Scientist: The target is a sialidase domain-containing protein from Gammaproteobacteria, possibly just one domain of it: MWESQPGHVHMLMRSTRGVLYRSDSMDYGDSWCEAYSTTVPNNNSGIDLVKAGESLILVCNPVPGNWGERTPLSILVSEDNGRSWSSPIHLETAAGEYSYPAVIAQDGLLHVTYSWNRRSIAYHCLQWL

The starting design is an 88-residue minibinder: GVSSYPKWRADAELESSDEAIQAKLNRLLRDAFASADSAEAVVATLDGDDDVDVEEVEVEDDNTATVRFSITDGGKRFPFVLRLERIS

How does it sit?

Colleague: Its first strand pairs, backbone to backbone, with the target strand running from R119 to C125. Its first helix lies alongside, over target Y100, A102, T113 and I121. All structures and outcomes here come from computation, not experiment. Each step modifies the parent sequence, meaning the best design so far.

Scientist: Binder V2, early in the strand, rests against target L126. Is predicted binding preserved, improved, or reduced following V2→L?

Colleague: Roughly preserved, so the parent sequence stays. Leucine gives up L126 and only grazes target Q127, which suggests that this contact matters little.

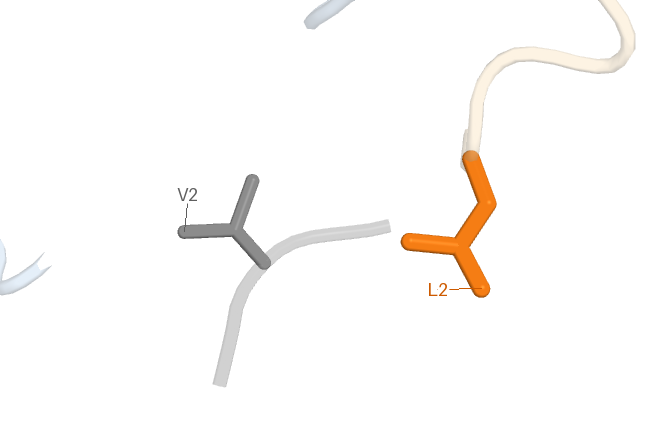
V2→L, with the old binder overlaid on the new pose, the old side chain gray and the new orange; target residues, blue elsewhere, are too distant to appear. Dashes in these pictures mark polar contacts in a single prediction; the description keeps to bonds found in a majority of the models.

Scientist: In the helix, Q22 touches target Y100 and hydrogen-bonds to S115, while R27 meets target A102. Could Q22→F with R27→A cost the binder some grip?

Colleague: Yes, the predicted grip loosens. Phenylalanine meets target Y100 and R118 but cannot make the hydrogen bond, and alanine hardly reaches the target. Either loss might be responsible.

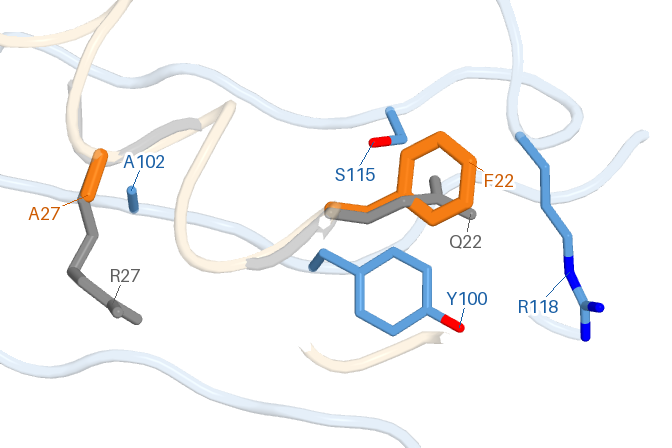
Q22→F and R27→A, with target Y100, A102, S115 and R118.

Scientist: Strand residue D11 skims target R119 and S120, and helix residue A34 sits against target H111. How do you rate D11→I with A34→E for affinity?

Colleague: Strongly negative, by prediction. No reliable pose emerges. Glutamate may be too large for alanine's place, but the two effects cannot be separated.

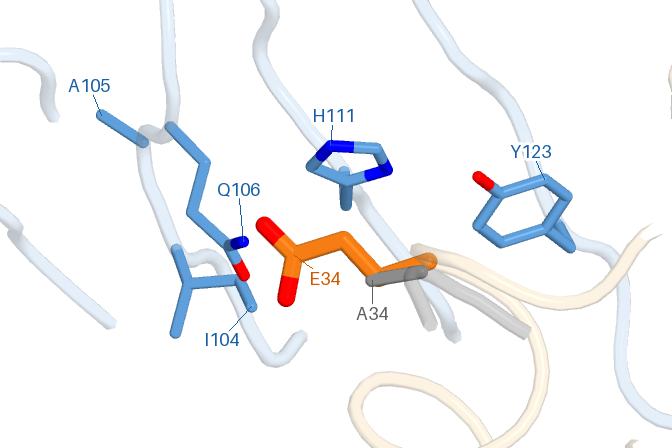
A34→E overlaid on the parent's pose, near target I104, H111 and Y123.

Scientist: Binder A10 pairs with the backbone of target I121. R30, in the helix, forms a salt bridge to target D48, bonds to V103's backbone and lies against A102, I104, H111 and T113. What happens to binding following A10→P with R30→K?

Colleague: It is predicted to fall sharply, with no dependable pose. Proline lacks the backbone NH used in strand pairing, and lysine cannot reproduce arginine's spread of hydrogen bonds, so both are suspects.

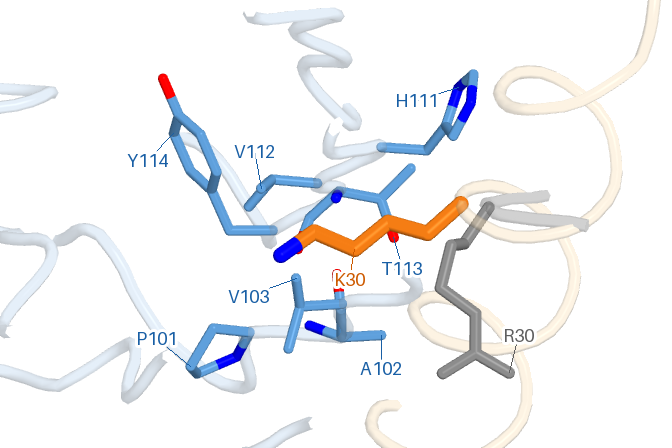
R30→K overlaid on the parent's pose, near target A102, V103, H111 and T113.

Scientist: Strand residue P6 touches target C125, and helix residue L25 touches target I121. Could P6→L with L25→H weaken the hold?

Colleague: Yes, the modelled hold weakens greatly. Leucine only brushes target Y123, and binder W8 loses its backbone bond there. Histidine still meets I121, though its polar ring may suit that greasy neighbor poorly.

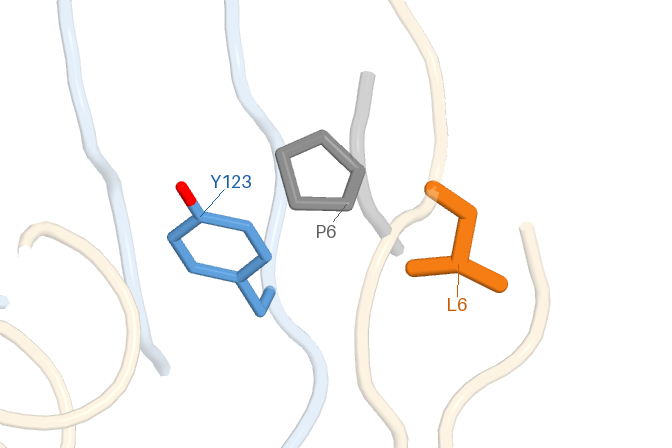
P6→L beside target Y123, with the old binder overlaid on the new pose.

Scientist: Binder W8 both pairs with target Y123's backbone and leans on that residue. Rate W8→Y for predicted affinity.

Colleague: Negative, most likely. Tyrosine keeps the packing but loses the backbone bond, and new contacts elsewhere do not compensate. The larger tryptophan ring may help seat the strand.

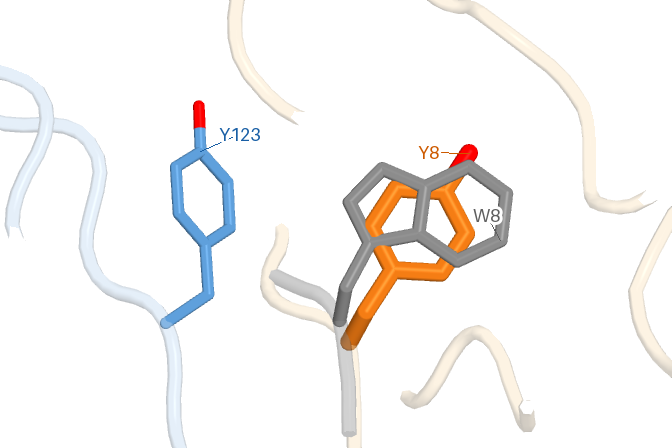
W8→Y beside target Y123.

Scientist: Back to binder A10, paired with target I121. Is binding preserved, improved, or reduced following A10→I alone?

Colleague: Reduced, in the prediction. Isoleucine presses against I121, but the backbone bonds from binder positions 10 and 8 disappear. Its branched bulk probably pushes the strands apart.

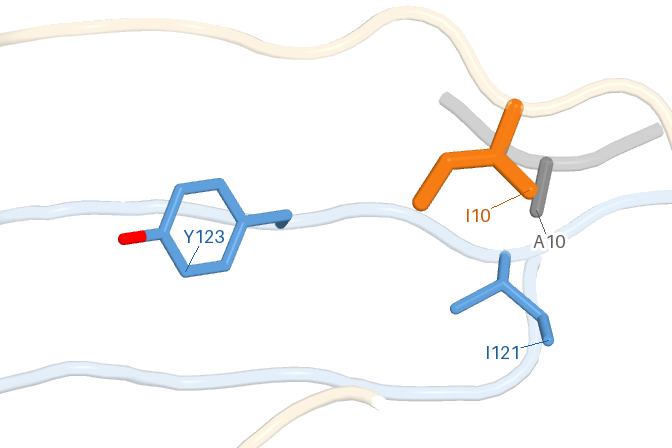
A10→I with target I121 and Y123.

Scientist: Binder P6 meets target C125, and F33 in the helix meets target Y123. Could P6→Y with F33→V cost some grip?

Colleague: Yes, the computed grip loosens a great deal. Both residues keep their partners, so the contacts do not explain it. Valine may cover Y123 less fully than an aromatic ring does.

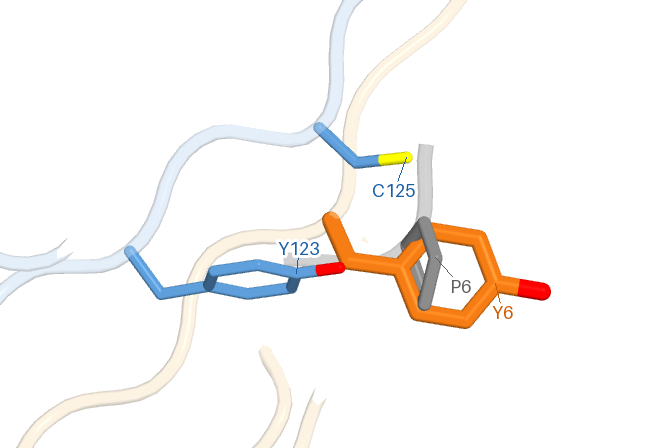
P6→Y with target Y123 and C125.

Scientist: Helix residue L29 rests on target I121, next to binder R30 and its network around target D48 and V103. How would you rate L29→W with R30→Y?

Colleague: Very negative for expected affinity, and the binder finds no convincing placement. Two bulky rings may crowd the helix face, and tyrosine cannot form the salt bridge.

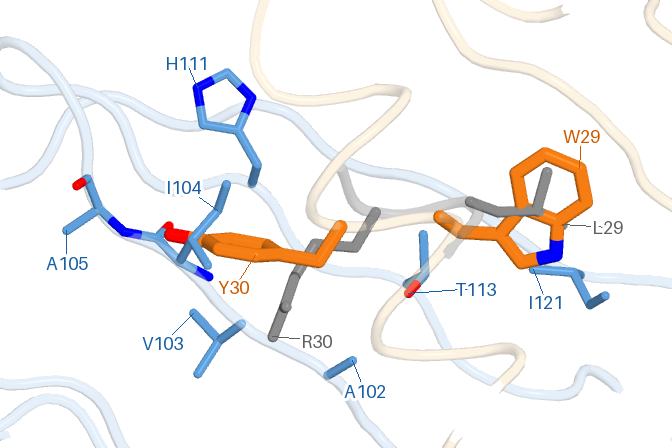
L29→W and R30→Y overlaid on the parent's pose, near target V103, I104, H111, T113 and I121.

Scientist: Helix residue E19 forms a salt bridge with target R14 and touches Y100. How does binding fare following E19→Y with R30→G, which removes the side chain reaching target D48?

Colleague: Predicted binding is reduced. Tyrosine lies against R14 and Y100, glycine makes scant contact, and both original salt bridges vanish. Binder R27 takes over D48 and binder D31 meets target I104, perhaps cushioning the loss.

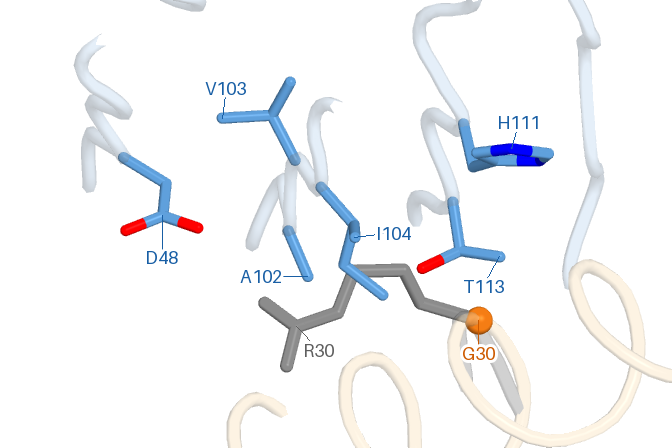
R30→G with target D48, A102, V103, I104, H111 and T113.

Scientist: N26, mid-helix, hydrogen-bonds with target Y100, T113 and S115 and nestles against Y114 and I121. Could N26→T loosen the grip?

Colleague: Yes, it is predicted to loosen. Threonine keeps most of those contacts but misses S115, and binder R30 slips off target H111. Asparagine's longer amide seems to fit this polar spot better.

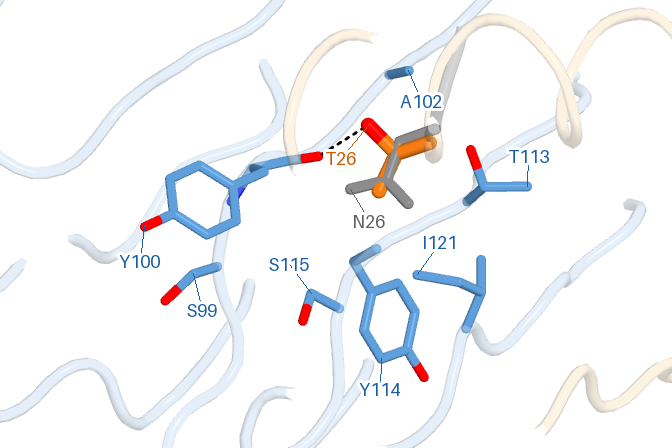
N26→T among target Y100, T113, Y114, S115 and I121.

Scientist: Rate N26→I, replacing that same hydrogen-bonding amide, for predicted affinity.

Colleague: Negative, most likely. Isoleucine fills the site but loses the bonds to target Y100 and S115, and binder Q22 loses both partners too. Packing apparently cannot replace the amide's polar contacts.

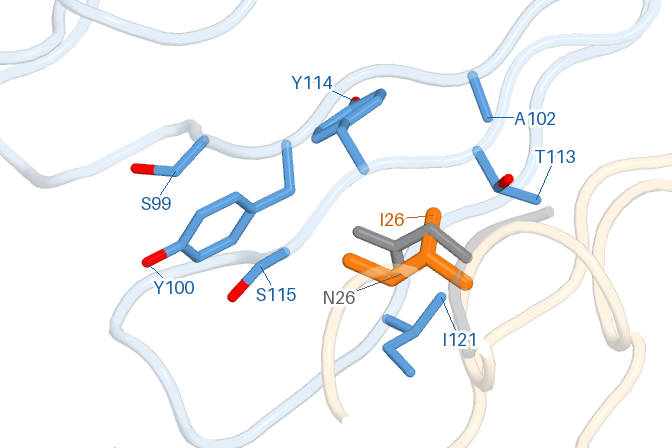
N26→I among target Y100, T113, Y114, S115 and I121.

Scientist: Binder W8 lies along target Y123, and binder A34 against target H111. Is binding preserved, improved, or reduced following W8→T with A34→S?

Colleague: Greatly reduced in the model, with no trustworthy pose. Losing the large ring is a plausible cause, given W8→Y, but serine could contribute.

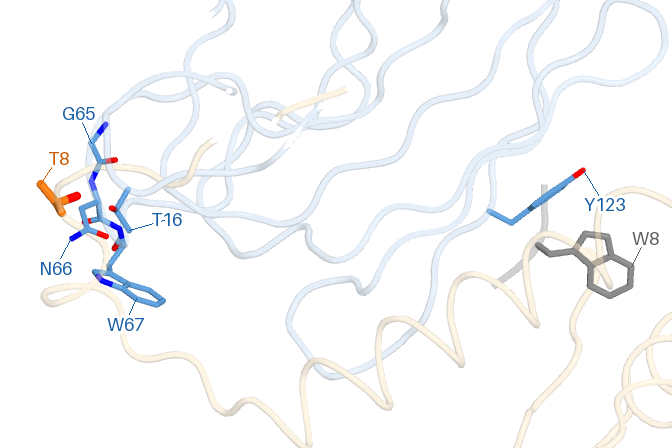
W8→T overlaid on the parent's pose, with target T16, G65, N66, W67 and Y123.

Scientist: Binder L14, in the loop before the helix, touches target R118. Could L14→M cost some grip?

Colleague: Yes, the expected grip slackens. Methionine makes no lasting target contact, perhaps because it is more flexible. The parent sequence is still the starting design.

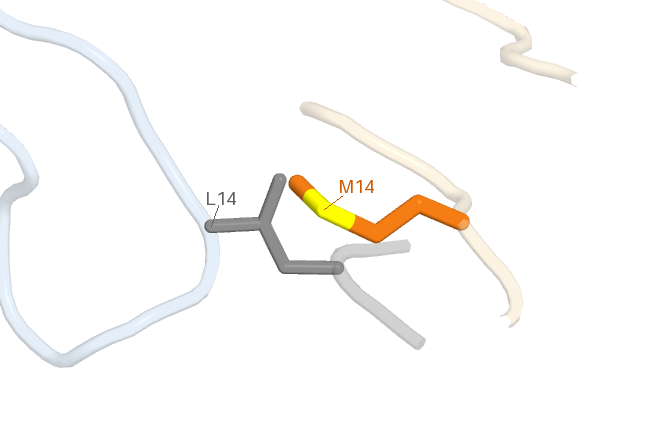
L14→M, with the old binder overlaid on the new pose and no target residue near enough to draw.

Scientist: Strand residue K7 just grazes target Y123. Rate K7→R for predicted affinity.

Colleague: Positive, most likely, and it enters the parent sequence. Arginine settles against target H124, although binder V2 leaves target L126. Its flat guanidinium group may lie against the histidine ring better than lysine's tip can.

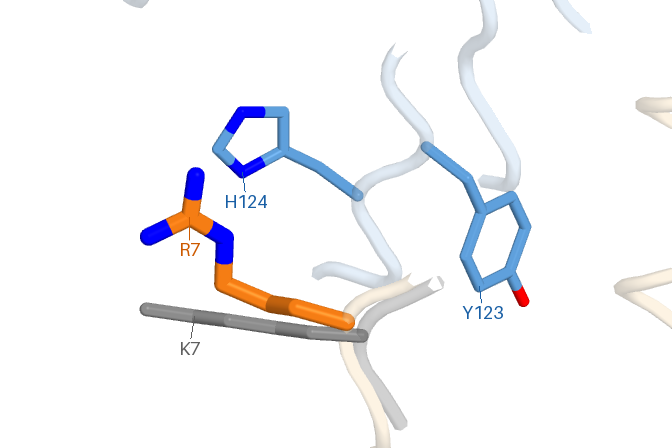
K7→R with target Y123 and H124.

Scientist: In this parent, P6 only brushes target Y123 and C125, while A12, further along the strand, pairs with target R119's backbone. What becomes of binding following P6→R with A12→Y?

Colleague: It is predicted to improve, and both carry forward. Arginine hydrogen-bonds to Y123 and pairs with C125's backbone. Tyrosine keeps the R119 pairing and adds packing across target R119, S120 and I121. Binder G1 and S3 now pair with target L129 and Q127, and binder V2 regains L126, though binder L14 loses its contacts. Longer strand pairing plausibly helps, but neither substitution can take sole credit.

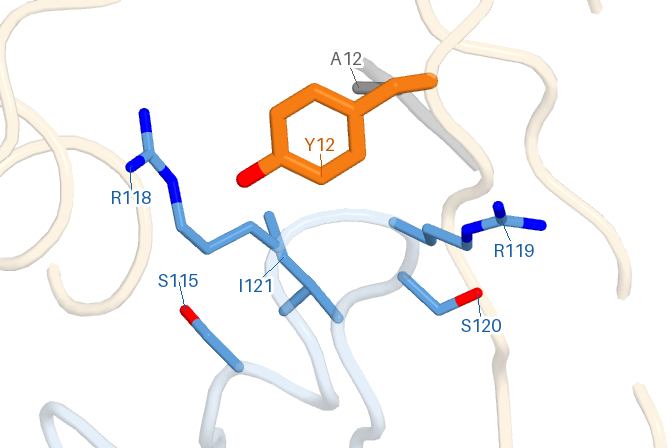
A12→Y with target S115, R118, R119, S120 and I121.

Scientist: Binder S3 now pairs with target Q127 and touches L129. Could S3→R weaken the hold?

Colleague: No, the modelled hold stays about as before, and the parent keeps serine. Arginine drops the L129 contact but retains the backbone bond, which is probably what matters here.

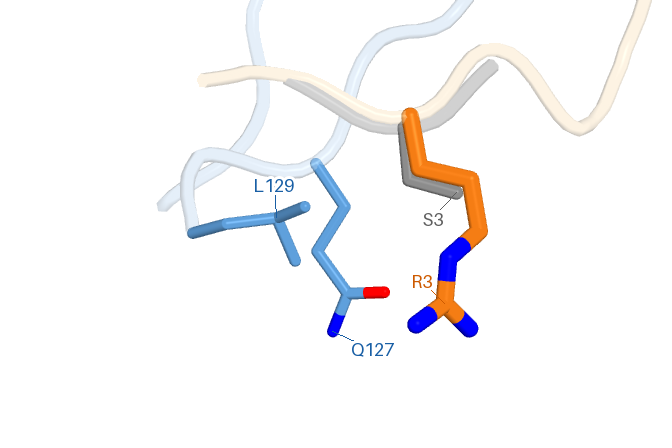
S3→R with target Q127 and L129.

Scientist: Strand residue Y5 pairs with target C125 and both touches and hydrogen-bonds to Q127. Helix residue Q22 now only rests on target Y100. How do you rate Y5→V with Q22→M?

Colleague: Positive for predicted affinity, so both join the parent sequence. Valine keeps the pairing and fits against C125 and Q127, while methionine stays on Y100. Binder S4 adds packing with target H124, and binder N26 trades its Y100 hydrogen bond for packing on target Y100 and T113. Valine's preference for strands or methionine's nonpolar surface could explain the gain.

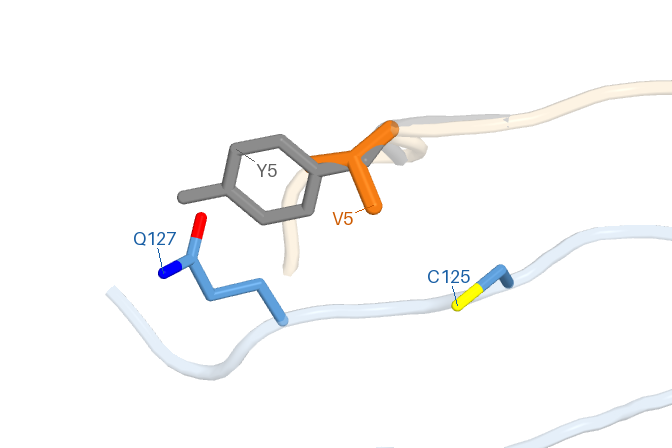
Y5→V with target C125 and Q127.

Scientist: Which design is best overall?

Colleague: This one, carrying Y5→V, P6→R, K7→R, A12→Y and Q22→M. It is predicted to bind far better than the start, with a confidently modelled interface: GVSSVRRWRADYELESSDEAIMAKLNRLLRDAFASADSAEAVVATLDGDDDVDVEEVEVEDDNTATVRFSITDGGKRFPFVLRLERIS

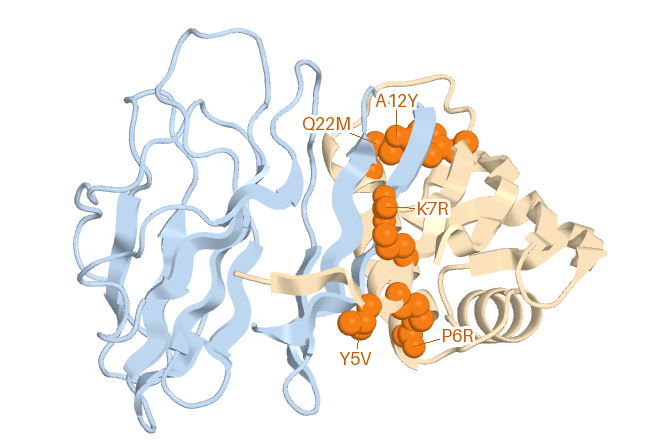
The final complex, with the target pale blue, the binder pale orange and side chains that differ from the start as orange spheres.

Scientist: So what does this target want from a binder?

Colleague: The predictions favor a long strand paired with target R119 through L129. Along the binder strand, single substitutions support arginine at 7, tryptophan at 8 and a small alanine at 10. Valine at 5, arginine at 6 and tyrosine at 12 are favored too, as is methionine at 22 in the helix, though each is seen only in a pair. Positions 2 and 3 seem more tolerant.

On the binder helix, the predictions favor N26's amide near target S115. The modelled interface also uses acidic E19 against target R14 and R70, R30 reaching target D48, leucines 25 and 29 on target I121, F33 on target Y123 and small A34 by target H111, though no step isolates these. The predictions argue against bulk or proline at 10, a smaller side chain at 8, losing the amide at 26 and, more tentatively, crowding the helix face or removing its salt bridges.